# Fitting a minibinder to heat shock protein HslJ

How can a small helical protein cover exposed methionine and proline side chains while also satisfying nearby charges and backbone groups? That is the chemical problem at this site on HslJ, a heat shock protein from Mesorhizobium. None of these binders has been made or assayed, and all structures and binding effects are predictions.

Target sequence: MLAATKRMEIDMSRTAWMLAGLLFVVPAAAVADEPESPAMTSSAATSSFDWAGNWTRMELAGKDGALQPLPAAAKLTLEVDKDLRVSLSVGCNRIGTQIMPGEGSAVTFAPGMATRMACPGEIGDAEQTLTDAIDKVAGYEMRGDDVVFVDAAGKPLMLIGR

Starting binder, 78 residues: DSLLMRGFYAFVGLYEELRAEGVDDEEKLREFERELRRKYEEYRRRLEDPYDREMLERFFNFFKKIMRKTVERRRRRQ

A model of the two together, with the target as the first chain:
């Protein structure tokens, strides 16, 4: 049982040229070898799904409740970073939000911040449908590698795919 | 990050603590709600732009809501 054997603490001496921002501890700077790596050890236990990456496909529920692809004129960008920040556009405004996982398959999107350009036509309609859907999201289901976001009753609102 | 977004991420962090601790009890939830309000007041005082203050309030109300929903869902699954 050698649990305590090698607790060599991380050497902080490599900080010299990176100190600029690190105030407190010296840094520190050292912080080049940032502890961000710990996340790798427990990620499976705290999050059941890896949201991060670029999502290149999207469908939105129409008035009949059926998921339909974005109109051909739409230009989807949907990026989720490792902190679950979302940057999203369907060809008009840039929308920023945050994925907030709950227990199990529960999930919500934080209130969004967006640019305020006028968006005529199909792209504007798609953006409106998207923002309405995001406000209703309460959970998700997997469809293969795709994610289907659902409302509180389990009704499909939006699909995203890599 | 802007001051508004730093406030937002402070709220995210608190929510993630509530989740990680497995909070399922009203007294502990109220402790988290008090800390959330304390952080909100701290950032609100520093924000000068009325739009940013409005957005911070929307963030605060959102996190208060999802904290409570999370705890209530846990209690129903007991």
């Amino acid at each position: 049982m050698l649990a305590a054997t090698k607790r060599m603490e991380i050497d902080m001496s490599r900080t010299a040229w990176m100190l600029a921002g690190l105030l407190f501890v010296v840094p520190a700077a050292a912080v080049a070898d940032e502890p961000e790596s710990p996340a790798m050890t427990s990620s499976a236990a705290t999050s059941s799904f890896d949201w991060a990456g670029n999502w290149t496909r999207m469908e939105l529920a129409g008035k009949d409740g059926a998921l339909q692809p974005l109109p051909a004129a739409a230009k989807l960008t949907l990026e989720v970073d490792k902190d679950l920040r979302v940057s999203l556009s369907v060809g008009c405004n840039r929308i920023g939000t945050q994925i907030m996982p709950g227990e199990g398959s529960a999930v919500t999107f934080a209130p969004g911040m967006a640019t305020r350009m006028a968006c005529p036509g199909e792209i504007g309609d798609a953006e409106q449908t998207l923002t309405d859907a995001i406000d209703k999201v309460a959970g998700y289901e997997m469809r293969g590698d795709d994610v289907v976001f659902v409302d509180a009753a389990g009704k499909p609102l939006m699909l995203i795919g890599r | 990050d802007s001051l508004l977004m730093r406030g937002f991420y402070a709220f995210v962090g608190l929510y993630e603590e509530l989740r990680a601790e497995g909070v399922d009890d009203e007294e502990k939830l109220r402790e988290f709600e008090r800390e959330l309000r304390r952080k909100y007041e701290e950032y609100r005082r520093r924000l000068e732009d009325p739009y940013d203050r409005e957005m911070l309030e929307r963030f605060f109300n959102f996190f208060k809501k999802i904290m409570r929903k999370t705890v209530e869902r846990r209690r129903r699954r007991q």

The binder faces HslJ with helices 1 and 3. Mutations are always in the binder, and each trial is compared with the parent sequence, the best design so far.

## The surface around target Met100 and Pro111

Problem 1. Phe59 in helix 3 rests on target Pro111, while Phe62 covers target Met100 and Thr108 through Pro111. What follows from phenylalanine 59 to glutamine plus phenylalanine 62 to threonine?

Solution. The variant comes out far behind in the prediction, with no reliable placement on HslJ. Two polar side chains probably cannot replace the rings' broad nonpolar contact.

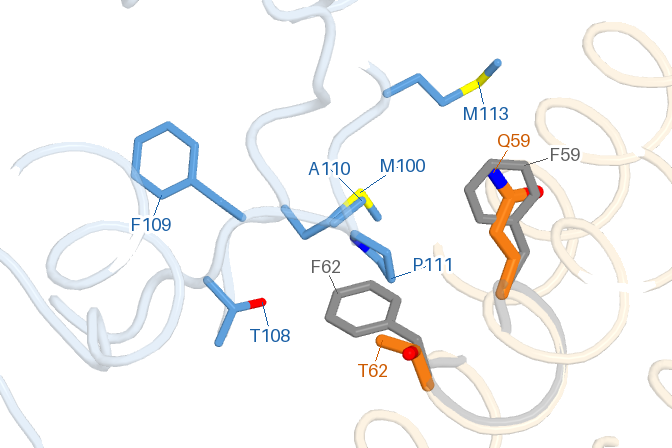
Phenylalanine 62 to threonine and phenylalanine 59 to glutamine near target Met100 and Pro111, with old side chains gray, new ones orange and target residues blue. In every panel, a dashed line is a polar contact in that particular model; a bond that most other predictions lack is treated as absent in the text.

Problem 2. In helix 3, Arg58 grazes target Pro111 and Arg74 forms a salt bridge with target Glu103. How do arginine 58 to tyrosine and arginine 74 to lysine fare?

Solution. They rank far worse, and the binder's position becomes uncertain. Lysine keeps the charge, so the tyrosine is more suspect, though neither is tested alone.

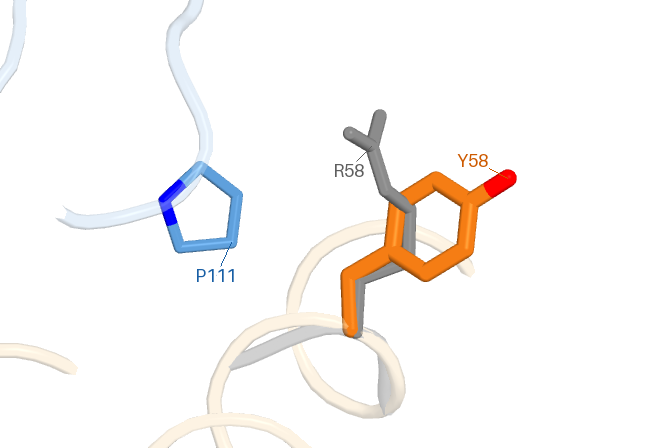
Arginine 58 to tyrosine beside target Pro111.

Problem 3. In helix 1, Leu4 has no lasting target contact and Tyr15 lies against target Met100. What about leucine 4 to alanine with tyrosine 15 to isoleucine?

Solution. This is a much poorer predicted binder, lacking a dependable pose. Branched isoleucine may cover methionine less well than a flat ring does.

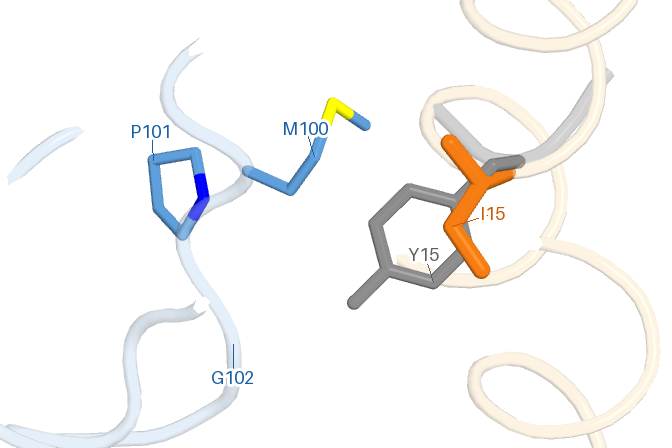
Tyrosine 15 to isoleucine near target Met100, Pro101 and Gly102.

Problem 4. Arg58 and Phe59 both meet target Pro111, the arginine only lightly. What is the effect of arginine 58 to tryptophan and phenylalanine 59 to isoleucine?

Solution. The pair is predicted to be strongly deleterious, and no clear binding mode emerges. Aromatic rings pack well against proline, but apparently a ring at 58 cannot substitute for one at 59.

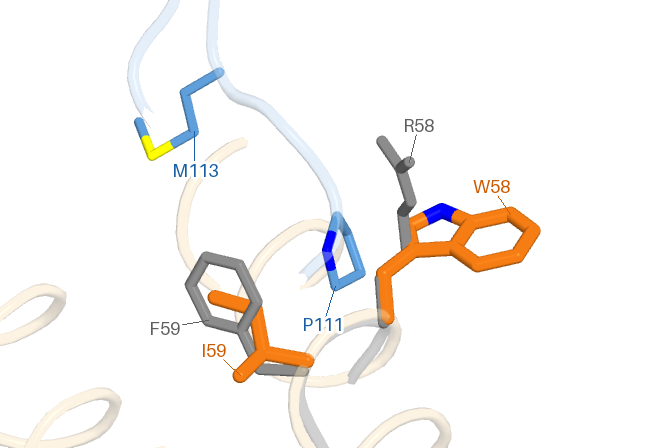
Arginine 58 to tryptophan and phenylalanine 59 to isoleucine near target Pro111 and Met113.

Problem 5. In helix 3, Tyr51 makes no persistent target contact, while Phe63 presses on target Met100. How does tyrosine 51 to asparagine with phenylalanine 63 to lysine compare?

Solution. It ranks far worse and cannot be placed with confidence. Burying a lysine's charge against methionine is a plausible cause.

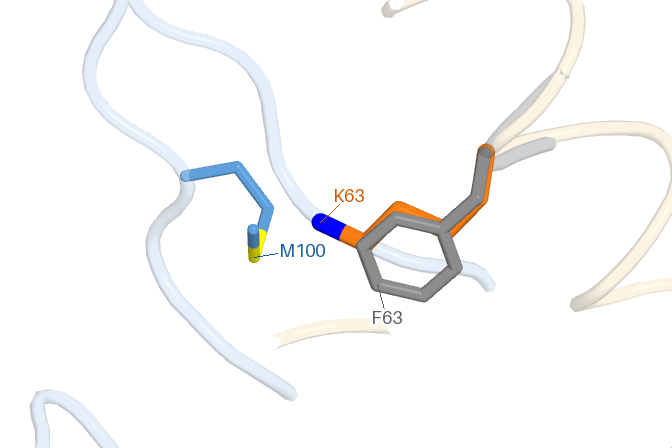
Phenylalanine 63 to lysine beside target Met100.

Problem 6. Tyr15 touches target Met100, and Tyr51 has no regular partner on HslJ. What happens with tyrosine 15 to tryptophan and tyrosine 51 to leucine?

Solution. The variant comes out behind in the prediction, its pose unresolved. The larger ring may fit poorly at 15, although the leucine could also contribute.

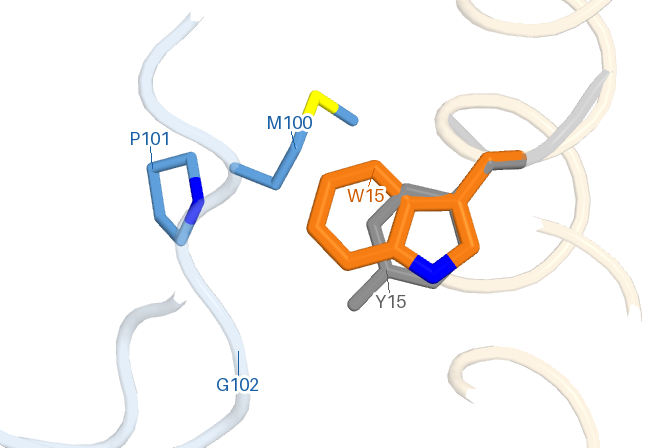
Tyrosine 15 to tryptophan near target Met100, Pro101 and Gly102.

Problem 7. Arg58 brushes target Pro111, whereas Arg73 in helix 3 has no sustained target contact. What comes of arginine 58 to tyrosine with arginine 73 to lysine?

Solution. They are predicted to destabilize the complex greatly, leaving no trustworthy pose. Every variant with a ring at 58 has fallen far behind, hinting that it is unwelcome, though the arginine's faint contact does not explain why.

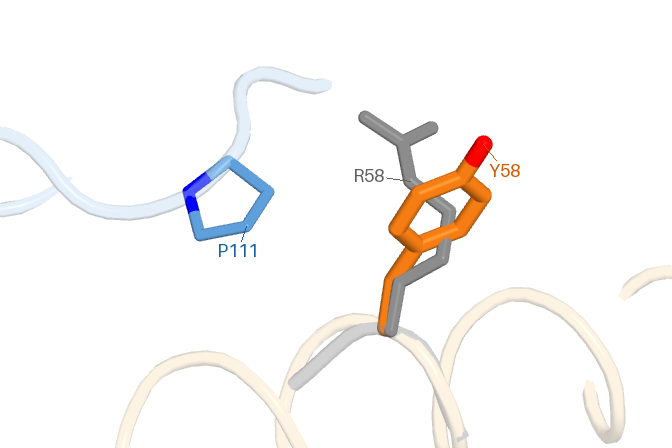
Arginine 58 to tyrosine next to target Pro111.

## Polar groups beside the nonpolar patch

Problem 8. In helix 1, Tyr9 lies against target Arg85 and hydrogen-bonds to it. Arg19 packs against target Gly102 and hydrogen-bonds to the backbone there and at Pro101. What do tyrosine 9 to glutamine and arginine 19 to threonine do?

Solution. They rank worse. Gln9 preserves the contacts with target Arg85, but short Thr19 loses touch with HslJ, the likelier cost. The binder shifts: Val12 leaves target Met100, while Tyr51 reaches target Arg116 and Arg77 pairs with target Glu103.

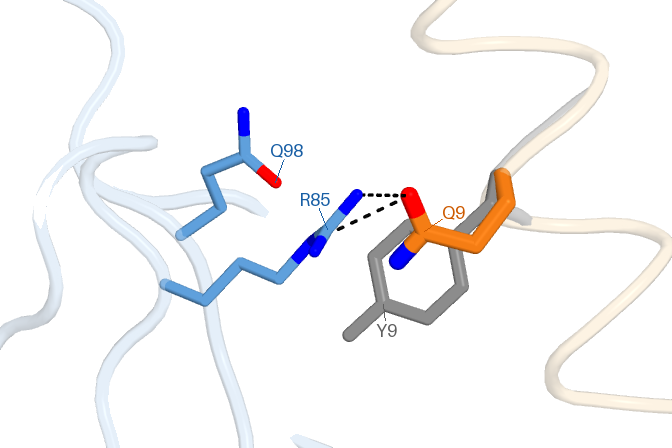
Tyrosine 9 to glutamine near target Arg85 and Gln98.

Problem 9. Glu17 in helix 1 has no stable target contact, and Phe62 spans target Met100 and Thr108 through Pro111. What results from glutamate 17 to arginine with phenylalanine 62 to tyrosine?

Solution. The variant comes out ahead in the prediction and becomes the parent sequence. Tyr62 keeps the packing and adds a hydrogen bond to target Thr108, while Arg17 stays off the interface. The pose shifts, bringing Tyr51 onto target Arg116 and Arg77 into a salt bridge with target Glu103. The hydroxyl may help, but its share is not isolated.

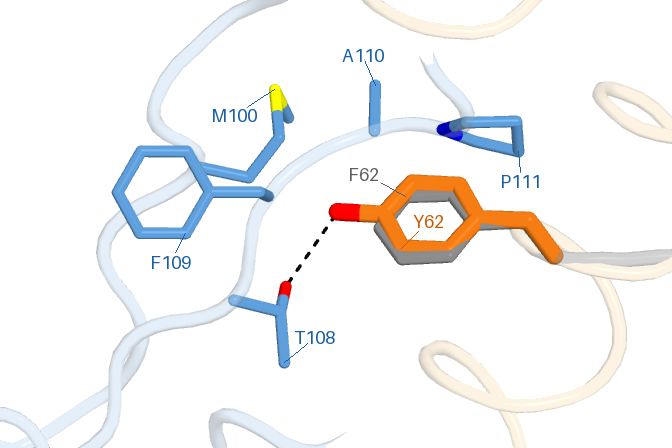
Phenylalanine 62 to tyrosine near target Met100 and Thr108 through Pro111.

Problem 10. Tyr9 now hydrogen-bonds to target Arg85 and Gln98, and Tyr62 covers the patch around target Thr108. How do tyrosine 9 to glutamine and tyrosine 62 to tryptophan perform?

Solution. They make a far poorer predicted binder with no settled pose. Gln9 allowed a pose in trial 8, so tryptophan is probably too bulky at 62.

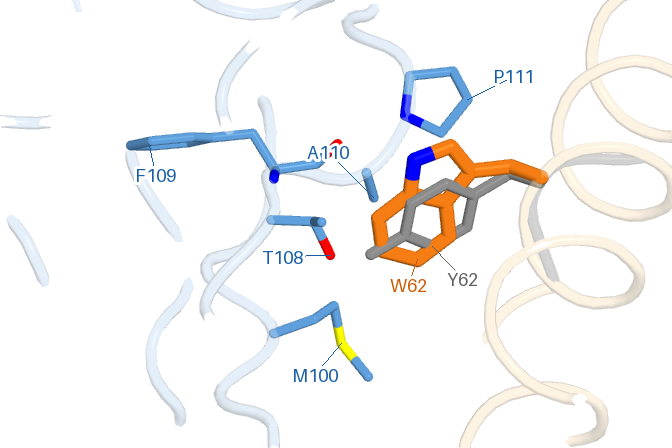
Tyrosine 62 to tryptophan near target Met100 and Thr108 through Pro111.

Problem 11. Arg19 binds the backbone of target Pro101 and Gly102, and Arg74 pairs with target Glu103. What is the result of arginine 19 to lysine and arginine 74 to lysine?

Solution. The change is predicted to be deleterious. In a shifted pose, Lys74 keeps the salt bridge, but Lys19 only skims target Pro101. Lost contact with target Gly102 may matter, and positive charge alone seems insufficient at 19.

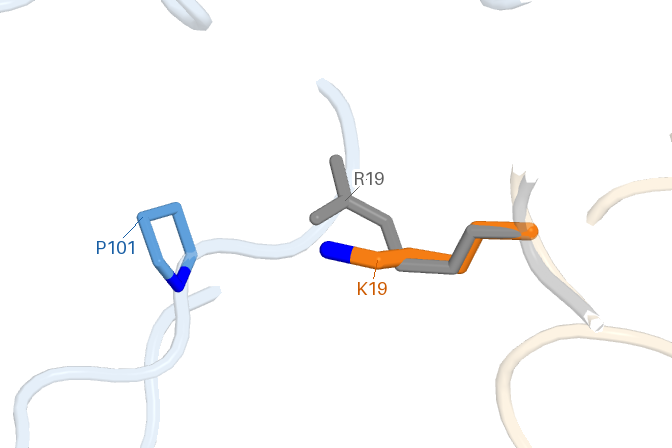
Arginine 19 to lysine beside target Pro101.

Problem 12. Tyr62 packs across the nonpolar patch and hydrogen-bonds to target Thr108, while terminal Gln78 has no consistent target contact. What about tyrosine 62 to asparagine plus glutamine 78 to methionine?

Solution. The variant ranks far worse, without a credible placement. Asparagine can form hydrogen bonds but presumably covers too little surface.

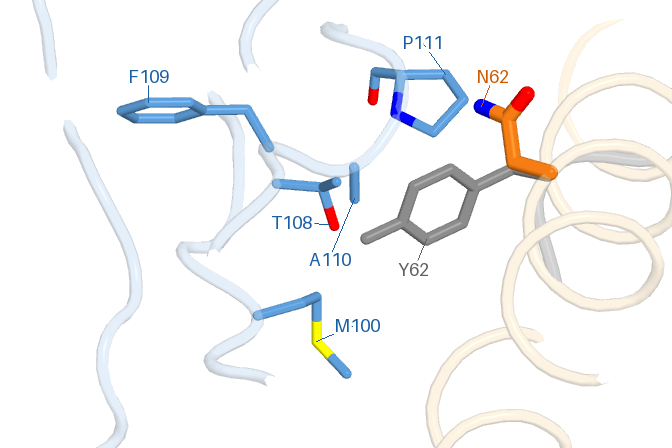
Tyrosine 62 to asparagine near target Met100 and Thr108 through Pro111.

## Helix 1 and the neighboring contacts

Problem 13. Glu16 makes no lasting target contact, and Arg19 holds the backbone of target Pro101 and Gly102. What follows from glutamate 16 to tyrosine and arginine 19 to leucine?

Solution. Together they are predicted to stabilize the complex greatly, giving a new parent sequence. Tyr16 lies on target Met100 and Pro101 and hydrogen-bonds to the proline's backbone, while Leu19 packs against target Gly102 and Glu103. As the binder shifts, Tyr51 leaves target Arg116 and Phe59 leaves target Met113. The pair appears to cover more surface while handing backbone bonding from 19 to 16.

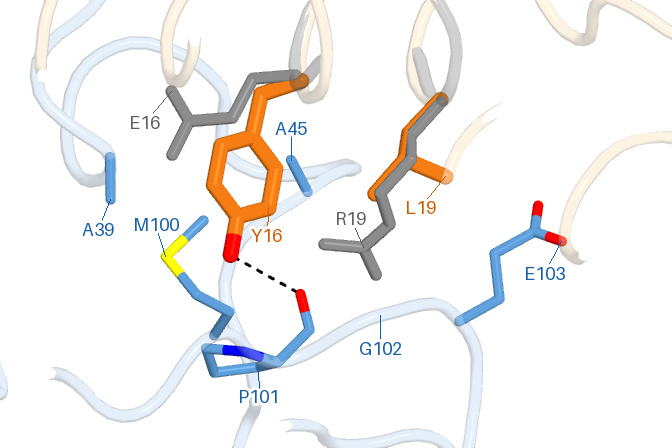
Arginine 19 to leucine and glutamate 16 to tyrosine near target Met100 through Glu103.

Problem 14. Gly13 in helix 1 has no regular target contact, while Tyr62 packs around target Thr108 and hydrogen-bonds to it. How do glycine 13 to alanine and tyrosine 62 to phenylalanine compare?

Solution. They are predicted to be roughly neutral, and the parent sequence stays. The pose shifts, Ala13 gains no contact, and Phe62 retains the packing without the hydrogen bond. Unless alanine masks a loss, the ring matters more than its hydroxyl.

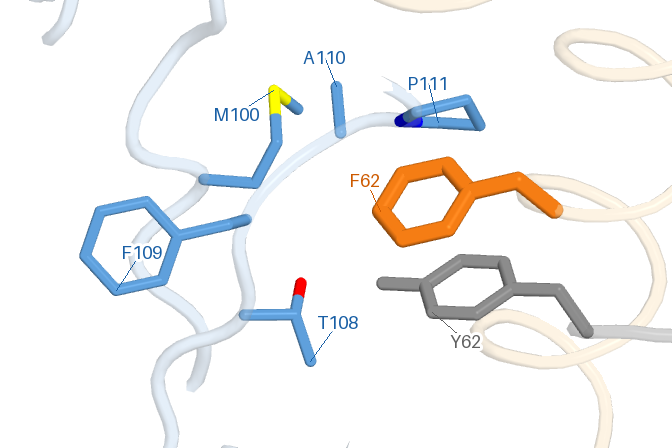
Tyrosine 62 to phenylalanine near target Met100 and Thr108 through Pro111.

Problem 15. Terminal Asp1 grazes target Val25, and Tyr16 engages target Met100 and Pro101. What happens with aspartate 1 to methionine and tyrosine 16 to isoleucine?

Solution. The variant comes out behind in the prediction. Met1 finds no steady partner, and in the altered pose Ile16 meets target Ser42 instead, while Arg74 packs against target Glu103. Losing the tyrosine's packing and backbone bond is the likely cost.

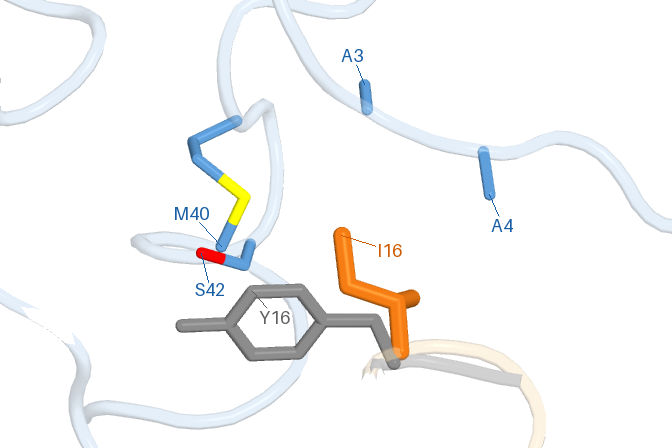
Tyrosine 16 to isoleucine near target Met40 and Ser42.

Problem 16. Neither Leu3 in helix 1 nor Asp49 in a loop touches HslJ consistently. What do leucine 3 to isoleucine and aspartate 49 to asparagine do?

Solution. The variant ranks about the same and is not kept. Although the pose moves, both residues remain off the interface, probably explaining the tolerance.

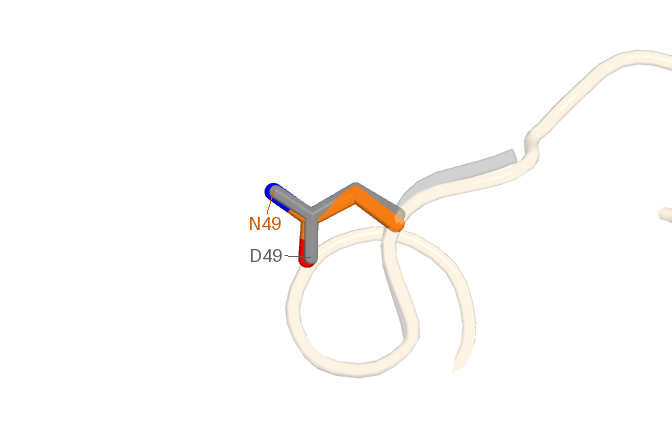
Aspartate 49 to asparagine, with no target residue near enough to draw.

Problem 17. Tyr9 hydrogen-bonds to target Arg85 and Gln98, while Ala20 in helix 1 lightly touches target Ser42. What comes of tyrosine 9 to phenylalanine with alanine 20 to proline?

Solution. This is a much poorer predicted binder. Phe9 loses both bonds and only brushes target Arg85, and Pro20 rests on target Ser42. The binder shifts, with Leu4 reaching target Met113 and Leu19 leaving target Glu103. The missing hydroxyl and proline's tendency to disrupt helices could both contribute.

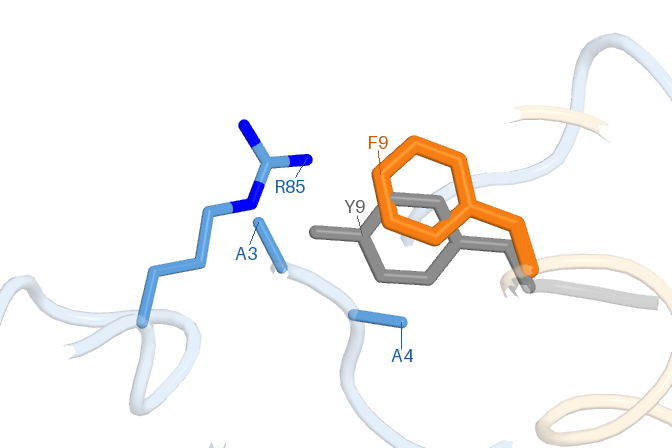
Tyrosine 9 to phenylalanine near target Ala3, Ala4 and Arg85.

Problem 18. Tyr15 sits on target Met100, and Arg74 pairs with target Glu103. How do tyrosine 15 to glutamate and arginine 74 to glutamine fare?

Solution. They rank far worse, with no reliable pose. Placing a charge against methionine and removing a salt bridge are both plausible causes.

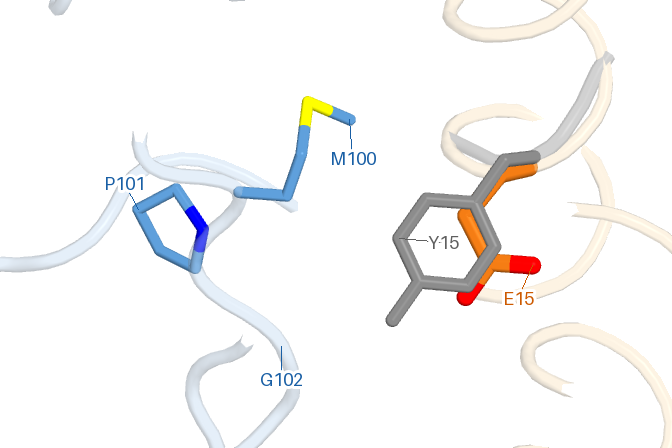
Tyrosine 15 to glutamate near target Met100, Pro101 and Gly102.

## The interface as a whole

The best design comes from trial 13 and is a far better predicted binder than the start, with a confidently modelled interface. It carries glutamate 16 to tyrosine, glutamate 17 to arginine, arginine 19 to leucine and phenylalanine 62 to tyrosine.

Final binder: DSLLMRGFYAFVGLYYRLLAEGVDDEEKLREFERELRRKYEEYRRRLEDPYDREMLERFFNYFKKIMRKTVERRRRRQ

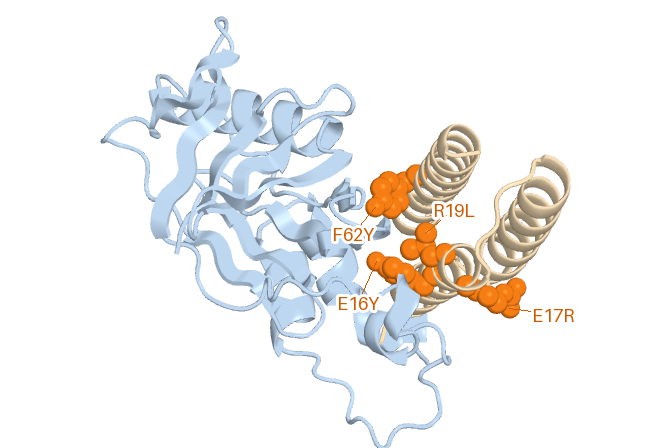
The whole final complex, with HslJ pale blue, the binder pale orange and side chains that differ from the start as orange spheres.

The predictions favor surrounding target Met100 with binder Val12, Tyr15, Tyr16, Phe63 and a phenylalanine or tyrosine at 62, and covering target Pro111 with that same ring and Phe59. Tyr16, which also bonds to the target backbone, works well alongside leucine at 19. At the edges, they favor a hydrogen-bonding side chain at 9 for target Arg85 and Gln98, and positive charge at 74 and 77 for target Glu103.

Because mutations come in pairs, the cautions are inferences. The predictions argue against small polar or charged replacements for the central rings, tryptophan or isoleucine at 15, tryptophan at 62, a ring at 58, isoleucine at 16 and proline at 20.